User: The target is a deaminase, or possibly one domain of it: MGRILFDTATSINGWIADEHNSLDWLFVVDGGDHPDEGLFPDGATVLVEGSTTYQWVLDHDDILHHPEKWQDFHGSRPAFVFTTRRLPRPEGADVRFVSGAVTDHIGAIREAAGDGDIWVVGGGDLAGQFLDAGLLDQIALSVAPVALTGGAPLLPRRLESDRLRLVSAQAHGQFARLLYDVVR

The starting minibinder is: MPYSDYSPEEREEAERVAYEALQEEAERGGPGAKRLAAELSELLEAIKENPEDKELRMQFRKTIFKAFTSGFSSKNLAPVVELFNMMVGRR

Co-folded model of the target and the binder:
């Protein structure tokens, strides 16, 4: 049975997007290294996104006008998008809009995942909702050598140290790659 | 070290290996993989001509990330990033 994973990049001081809802600070980093196994959850068969993350993805590549680009990040995997808003669906994209508690939808999410992992892409509050419900199994971070003054918080929750177990910490270029299991 | 300071043999080998890796991914994958491989090839050519252009470098990194998340192997991405690093002066 697959795991539910929060895997994301962050500034050293805990922001996953800047005050302009931009990730440019991430992609200007001169890391020098190529992507490697374990850098992101390649065993994931379902993606889960908040509405802000979804809108960022649509806007970044102008996907509504170029719907074939949806596959660049999502592949053929279904994406569950938690939103109370009516949002556009790219042609041919497997997007499943849901609202309400994550617990109301976890059955459908696990059914869609089969034996694969479930990747909570973001944002931090949505990952926190999975954490609050006891559903989050792992937090994986790629810590960029950047400090930001504000923006989207990484994980806006209090979580005591007995709830996190460090599994690995490695340098990957200029990034620190940290892997934590969530202890129930 | 500027890219022009590498020997012609070093430059030719790095370019050959990187472009062969991109071709392999384009042949192995579907239309999305072909598009991403073409984009990376075009970016590498543009960066070769203007390696200090910060926007081109940022677009390359974004496109590498997309290639990885769409299923390009780390084995094939390694020589592509190595060529980029040689061109922009990182070793």
């Amino acid at each position: 049975m697959g795991r539910i994973l929060f895997d994301t990049a962050t500034s050293i001081n805990g922001w996953i997007a800047d005050e302009h809802n931009s990730l440019d600070w991430l992609f200007v980093v001169d890391g020098g290294d190529h992507p490697d196994e374990g850098l992101f959850p390649d065993g994931a068969t379902v993606l889960v996104e908040g509405s802000t993350t979804y809108q960022w993805v649509l806007d970044h590549d102008d996907i509504l006008h170029h719907p074939e680009k949806w596959q660049d990040f999502h592949g053929s995997r279904p994406a569950f998008v938690f939103t109370t808003r009516r949002l556009p669906r790219p042609e041919g994209a497997d997007v499943r809009f849901v609202s309400g508690a994550v617990t109301d939808h976890i059955g459908a999410i696990r059914e869609a995942a089969g034996d694969g992992d479930i990747w909570v892409v973001g944002g931090g509050d949505l990952a926190g909702q999975f954490l609050d419900a006891g559903l989050l199994d792992q937090i994986a971070l790629s810590v960029a050598p950047v400090a930001l003054t504000g923006g989207a918080p990484l994980l806006p929750r209090r979580l005591e140290s007995d709830r996190l177990r460090l599994v690995s910490a490695q340098a990957h270029g200029q990034f620190a790659r940290l892997l934590y299991d969530v202890v129930r | 070290m500027p890219y022009s300071d590498y020997s012609p043999e070093e430059r030719e080998e790095a370019e050959r290996v990187a472009y062969e890796a991109l071709q392999e991914e384009a042949e192995r994958g579907g239309p999305g993989a072909k598009r991403l491989a073409a984009e990376l090839s075009e970016l590498l050519e543009a960066i070769k001509e203007n390696p200090e252009d910060k926007e081109l470098r940022m677009q390359f990194r974004k496109t590498i990330f997309k290639a990885f998340t769409s299923g390009f192997s780390s084995k094939n991405l390694a020589p592509v990033v190595e060529l980029f690093n040689m061109m922009v002066g990182r070793r």

Advisor: Every structure here is computed, and each gain or loss in binding reflects how a structure prediction model scores that mutant's interface, with nothing measured.

User: The first mutant carries F65Y and R90F. Binder Phe65, in helix 3, rests against target Phe27 and Phe73, while Arg90, in the binder's tail, hydrogen-bonds to the backbone of target Asp30. What happens?

Advisor: Predicted affinity holds about level, so the starting design remains the incumbent. Tyr65 keeps both aromatic partners, and Phe90 gives up the hydrogen bond to lie against target Asp30, Gly31 and Gln174. Either both changes are tolerated or their effects cancel.

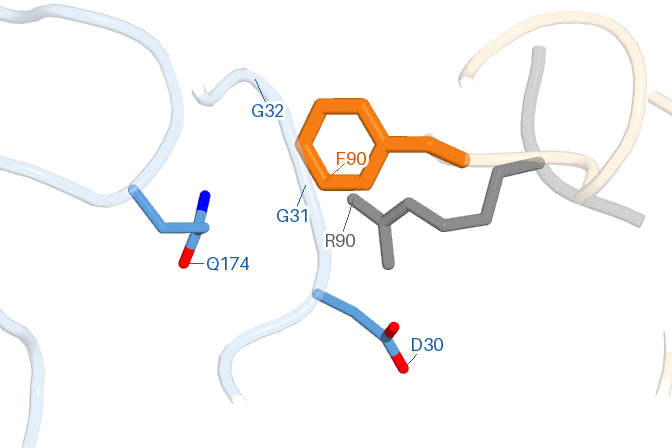
R90F is shown near target Asp30, Gly31 and Gln174, with the old side chain gray, the new one orange and target residues blue. In every panel, a dashed line is a polar contact in that particular model; only those that persist from model to model count as bonds in the text.

User: What about T69M with L77V? Binder Thr69 touches target Phe40 and Phe73 and hydrogen-bonds to the Asp72 backbone. Leu77, in the binder's helix 4, only grazes target His34 and Pro35.

Advisor: This mutant is superior by the score and becomes the incumbent. Met69 contacts target Phe73 and Trp119, with a backbone hydrogen bond to target Arg77, and Val77 settles against target Pro35. A long, flexible nonpolar side chain plausibly suits those rings better than threonine, though either change could supply the gain.

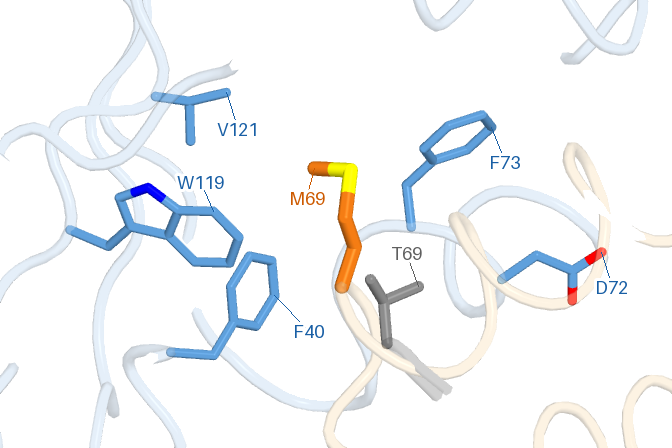
T69M is shown with target Phe40, Asp72, Phe73, Trp119 and Val121.

User: Next is R57I. Binder Arg57, in helix 3, just brushes target Asp30.

Advisor: Predicted affinity falls sharply, and the incumbent stays. Ile57 finds no lasting partner, and binder Arg61 loses its hydrogen bonds to the backbone of target Phe27 and Val29, gaining one to Val28. The old contact seems too faint to explain this, but positive charge may matter beside such an acidic loop.

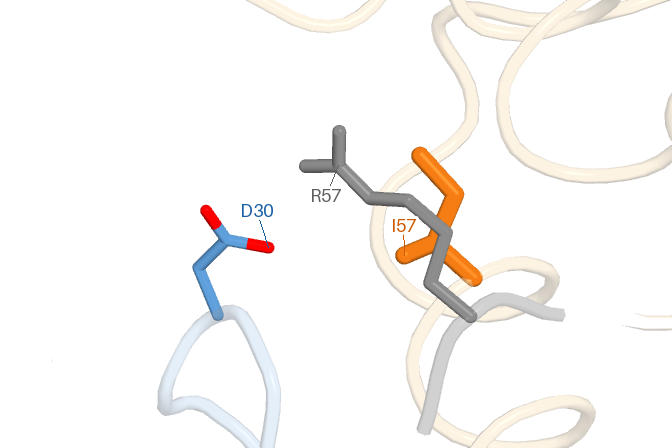
R57I is shown beside target Asp30.

User: How do R61E and K66Y fare together? Binder Arg61 bonds to the backbone of target Phe27 and Val29 and forms a salt bridge with Asp30. Binder Lys66 pairs with target Asp61 and Asp72 and touches Phe73.

Advisor: The mutant is far inferior by the score and is dropped. The model cannot place it reliably, so its contacts are unknown. Removing two positive charges and adding a negative one probably suits these aspartates poorly.

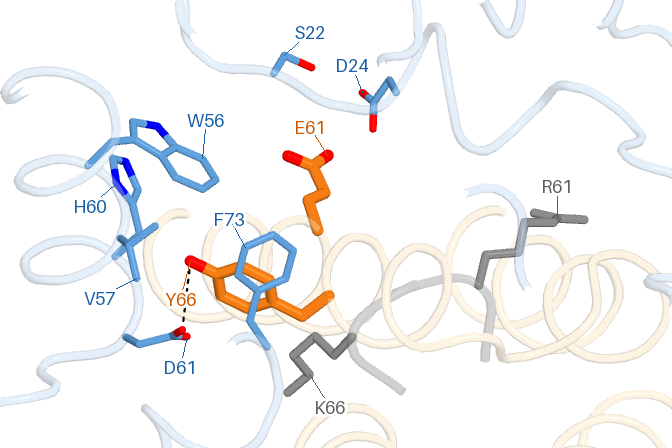
K66Y and R61E are shown with target residues including Asp24, Trp56, His60, Asp61 and Phe73.

User: Now R35F, F65Y and A78N. In the binder's helix 2, Arg35 bonds to the backbone of target Glu68 and pairs with Asp72. Binder Phe65 meets target Phe27, Trp56 and Phe73, and binder Ala78 sits against target His34.

Advisor: A large drop in predicted affinity rules this one out, and no dependable binding position emerges. Since Tyr65 appeared earlier without evident harm, suspicion leans toward the lost Arg35 salt bridge or crowding by Asn78.

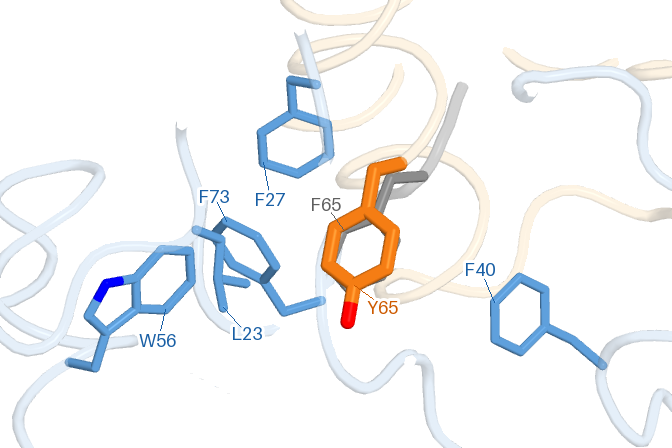
F65Y is shown among target Leu23, Phe27, Phe40, Trp56 and Phe73.

User: And R57L, F72M and S74N? Binder Arg57 lightly touches target Asp30, and Phe72, in a binder loop, skims target Asp42. Ser74, in the binder's helix 4, contacts target Glu37 and hydrogen-bonds to Asp42.

Advisor: By the score it is inferior, so the incumbent holds. Asn74 bonds to target His34, Asp42 and the backbone of Leu39 and Phe40, while Met72 stays marginal and Leu57 has no stable contact. Binder Arg61 loses its salt bridge to target Asp30. As with isoleucine, removing Arg57 may unsettle that region, here outweighing the added hydrogen bonds.

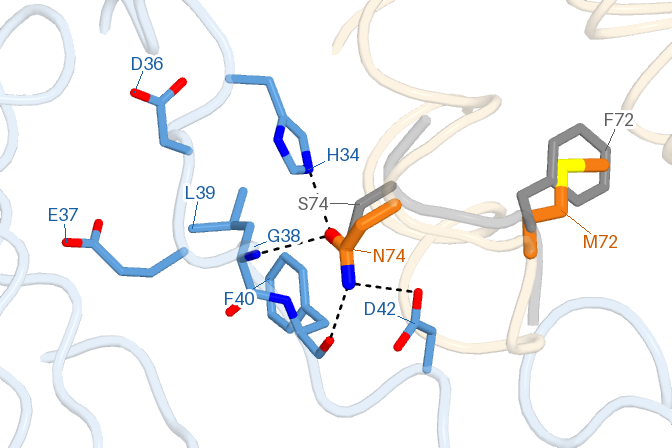
S74N and F72M are shown with target His34, Glu37, Leu39, Phe40 and Asp42.

User: Consider I64F, S70N and R90S. In the incumbent, binder Ile64 and Arg90 make no consistent contact, and Ser70, in helix 3, leans on target Asp72.

Advisor: Predicted affinity rises, and all three changes pass into the new incumbent. Asn70 hydrogen-bonds to the backbone of target Gln71 and Asp72, while its own backbone bonds to target Phe73 and Arg77. Phe64 has no regular partner, Ser90 grazes target Gly31, and binder Arg57 now pairs with target Asp30. Asparagine's amide, well suited to exposed backbone, is the likeliest contributor, although it is not tested alone.

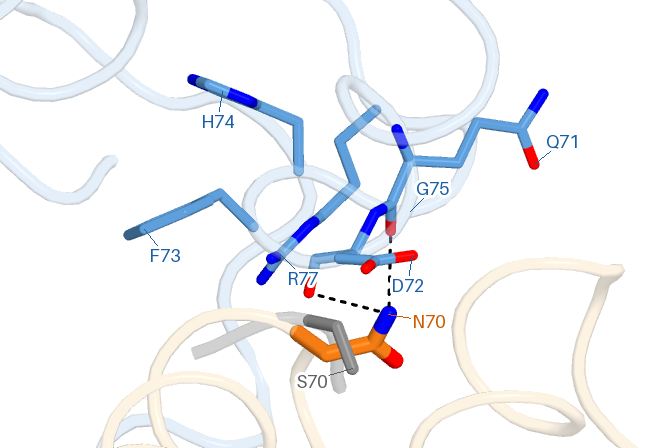
S70N is shown with target Gln71, Asp72, Phe73 and Arg77.

User: What does K66S do alone? Binder Lys66 now forms a salt bridge with target Asp61 and lies against Phe73.

Advisor: It sends predicted affinity steeply down and is discarded. Ser66 makes only glancing contact with target His60, Asp61, Asp72 and Phe73. Lysine apparently offers two things serine lacks: a charge for the aspartate and a long carbon chain for the ring.

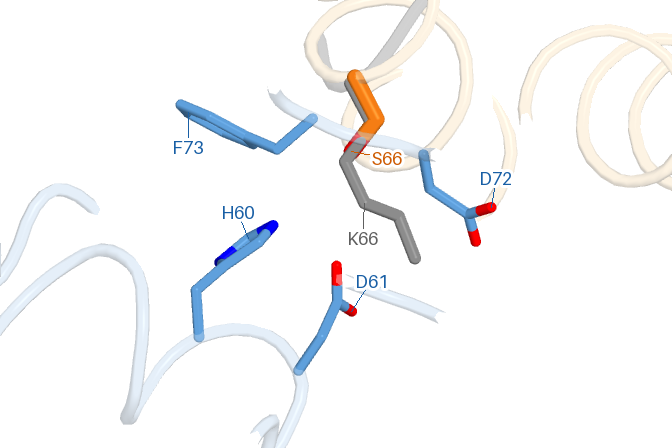
K66S is shown with target His60, Asp61, Asp72 and Phe73.

User: Then take K66M with R35A. Binder Lys66 has those same partners, and binder Arg35 holds target Glu68 and Asp72.

Advisor: The score marks this mutant as far inferior, with no trustworthy placement, and the incumbent stands. Methionine keeps roughly lysine's length, but neither new residue can form a salt bridge. Lost charge is a likely cause, though the cost cannot be divided between the changes.

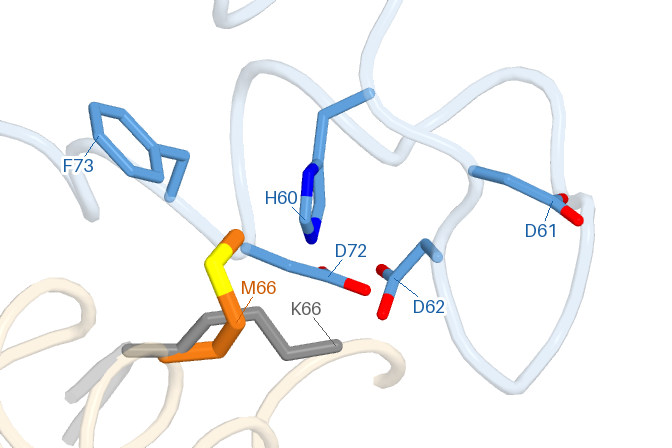
K66M is shown with target His60, Asp61, Asp62, Asp72 and Phe73.

User: How about P31A? Binder Pro31, in helix 2, makes slight contact with target Gln71.

Advisor: Predicted affinity is essentially unchanged, and proline stays. Ala31 touches target Gln71 just as lightly, suggesting that this edge position does not need the proline ring.

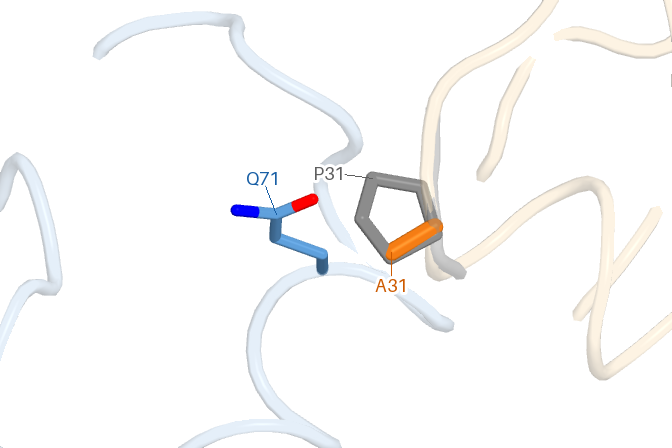
P31A is shown beside target Gln71.

User: Next come K66A, N70R and K75R. Binder Lys66 engages target Asp61 and Phe73, binder Asn70 bonds along target Gln71 to Phe73 and to Arg77, and binder Lys75, in helix 4, has no settled contact.

Advisor: Predicted affinity falls a long way, so none is kept. The binder shifts position, with Ala66 touching target Asp72, Arg70 forming a salt bridge to that aspartate, and Arg75 still unengaged. The new bridge apparently cannot make up for losing the Lys66 bridge and the Asn70 network. Given the serine result, removing Lys66 might suffice to explain it.

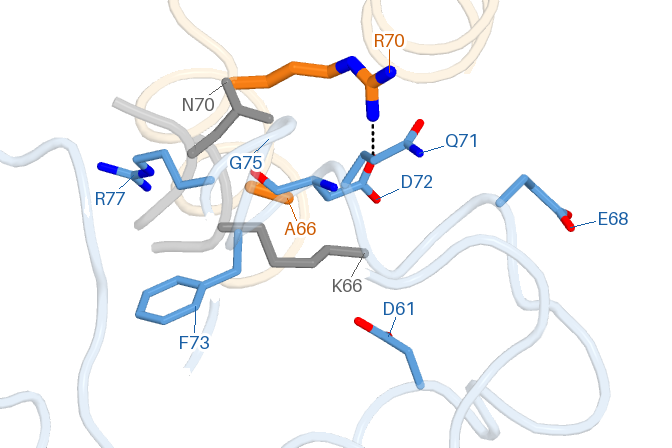
N70R and K66A are shown with target Asp61, Gln71, Asp72, Phe73 and Arg77.

User: What of M58R with N70I? Binder Met58, in helix 3, lies against target Phe27 and Val28, and Asn70 has the hydrogen bonds just described.

Advisor: This pair is inferior by the score and is set aside. Arg58 pairs with target Asp24 and still touches Phe27, but leaves Val28. Ile70 contacts target Asp72 and Gly75 without any of asparagine's hydrogen bonds. Those missing bonds, or a charged group at a nonpolar patch, could account for the decline.

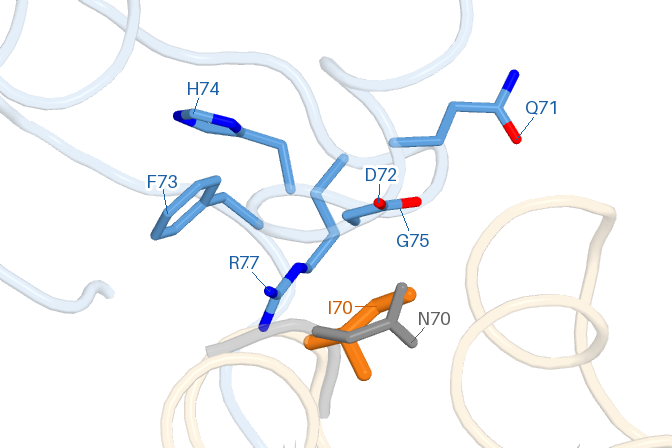
N70I is shown with target Gln71, Asp72, Phe73, Gly75 and Arg77.

User: Now P31Q, F65S and F68T. Binder Pro31 grazes target Gln71. Binder Phe65 sits among target Leu23, Phe27, Trp56 and Phe73, and Phe68, a helical turn along, meets target Phe40, Pro41 and Trp119.

Advisor: There is a steep fall in predicted affinity, leaving the incumbent in place. Gln31 remains peripheral, Ser65 scarcely reaches target Phe27 and Phe40, and Thr68 only skims Phe40. Two small polar residues probably leave the hydrophobic center of the interface unfilled.

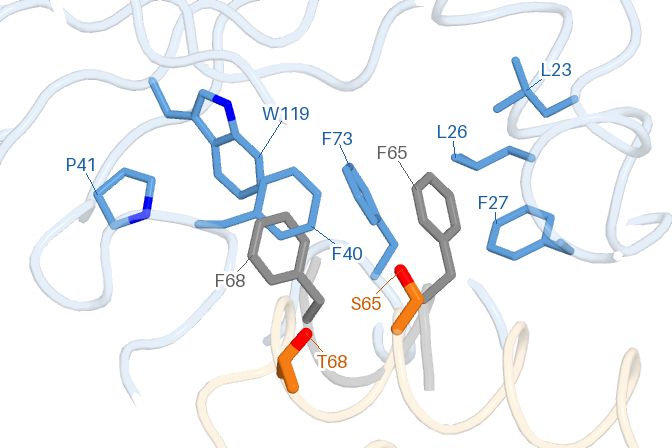
F65S and F68T are shown with target Leu23, Phe27, Phe40, Pro41, Phe73 and Trp119.

User: And M58I by itself? Binder Met58 still contacts target Phe27 and Val28.

Advisor: The score rates it superior, making it the new incumbent. Ile58 retains only the contact with target Val28, so the contacts do not explain the gain. Perhaps a compact, less flexible nonpolar side chain fits this spot at lower cost.

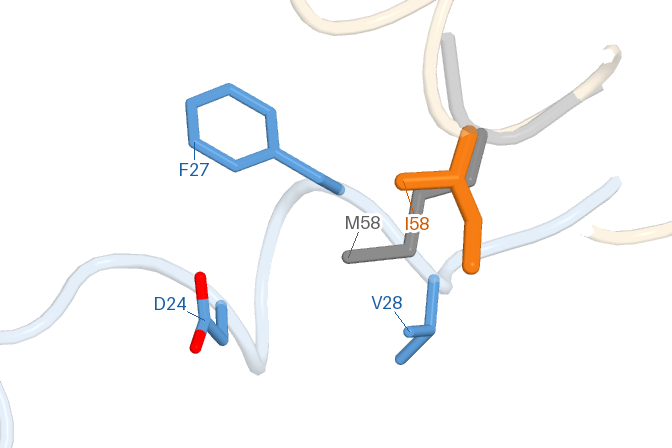
M58I is shown with target Asp24, Phe27 and Val28.

User: What happens with P31S, K62P and F65R? Binder Pro31 brushes target Gln71, binder Lys62 rests on target Phe27 and His60, and binder Phe65 is surrounded by target Leu23, Leu26, Phe27, Trp56 and Phe73.

Advisor: Predicted affinity plunges and the binder's position is uncertain, so the mutant is rejected. Proline may distort helix 3, and arginine would bring charge into a nonpolar pocket. Either could be enough.

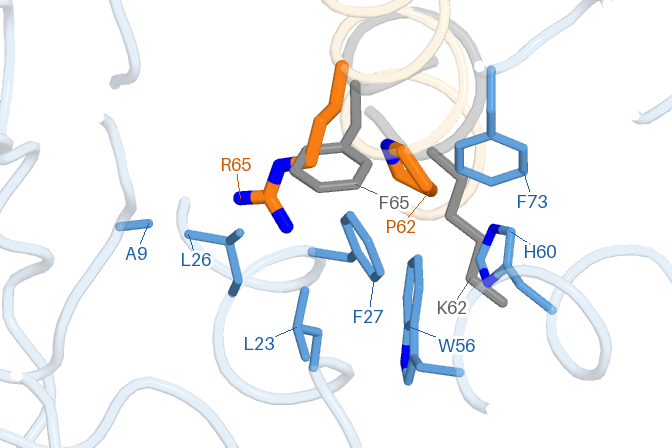
F65R and K62P are overlaid on the incumbent's pose, with target Leu23, Leu26, Phe27, Trp56, His60 and Phe73.

User: What about F65E alone, replacing the binder ring in that same pocket?

Advisor: It is far inferior by the score, and Phe65 stays. The binder moves, Glu65 touches only target Phe40, and binder Arg61 loses its salt bridge to target Asp30. Burying a carboxylate here is probably costly. Together with the tyrosine, serine and arginine mutants, this suggests the pocket prefers an aromatic ring.

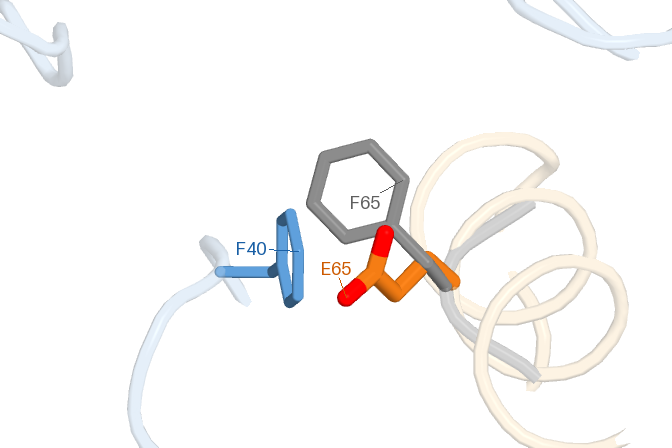
F65E is shown near target Phe40, with the earlier binder overlaid on the mutant's pose.

User: Take G32N. Binder Gly32, in helix 2, lies in faint contact with target Gln71 and Asp72.

Advisor: Predicted affinity falls heavily, and glycine is retained. Asn32 presses against target Gln71, while binder Arg35 loses its hold on target Glu68 and binder Phe65 loses target Leu23. Glycine may allow a close approach that a larger residue obstructs.

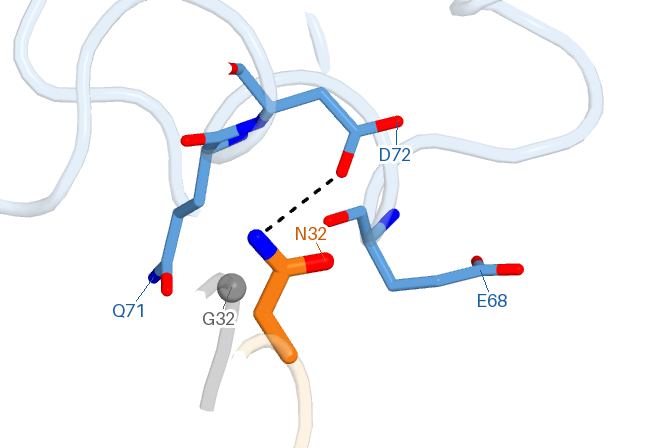
G32N is shown with target Glu68, Gln71 and Asp72.

User: Which design is best overall?

Advisor: The incumbent carrying M58I, I64F, T69M, S70N, L77V and R90S is far superior to the start by the score, with a confidently predicted interface. Its sequence is: MPYSDYSPEEREEAERVAYEALQEEAERGGPGAKRLAAELSELLEAIKENPEDKELRIQFRKTFFKAFMNGFSSKNVAPVVELFNMMVGSR

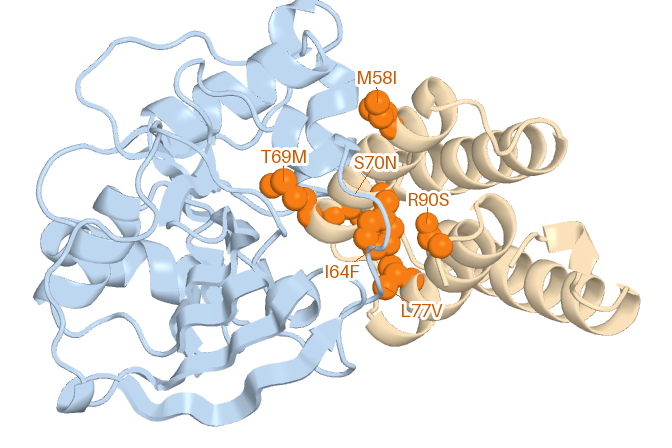
The final complex is shown with the target pale blue, the binder pale orange and side chains that differ from the start as orange spheres.

User: So what does this target want from a binder?

Advisor: The predictions favor a helix with a hydrophobic center and positive flanks. Binder position 65 needs an aromatic ring for the pocket around target Phe27, Trp56 and Phe73. Large nonpolar residues at binder 68 and 69 cover target Trp119, and isoleucine at binder 58 suits target Val28.

Around that center, binder Lys66 pairs with target Asp61, binder Arg57 and Arg61 face target Asp30, and binder Arg35 meets target Asp72. Asparagine at binder 70 appears well matched to the target backbone. Single changes support positions 57, 58, 65 and 66 directly, while the evidence for the others comes from combinations.

The predictions argue against removing those positive charges, putting charged or small polar residues in the aromatic pocket, enlarging binder Gly32 and, less certainly, placing proline within helix 3. Added hydrogen bonds or salt bridges do not ensure higher predicted affinity when established contacts are lost along the way.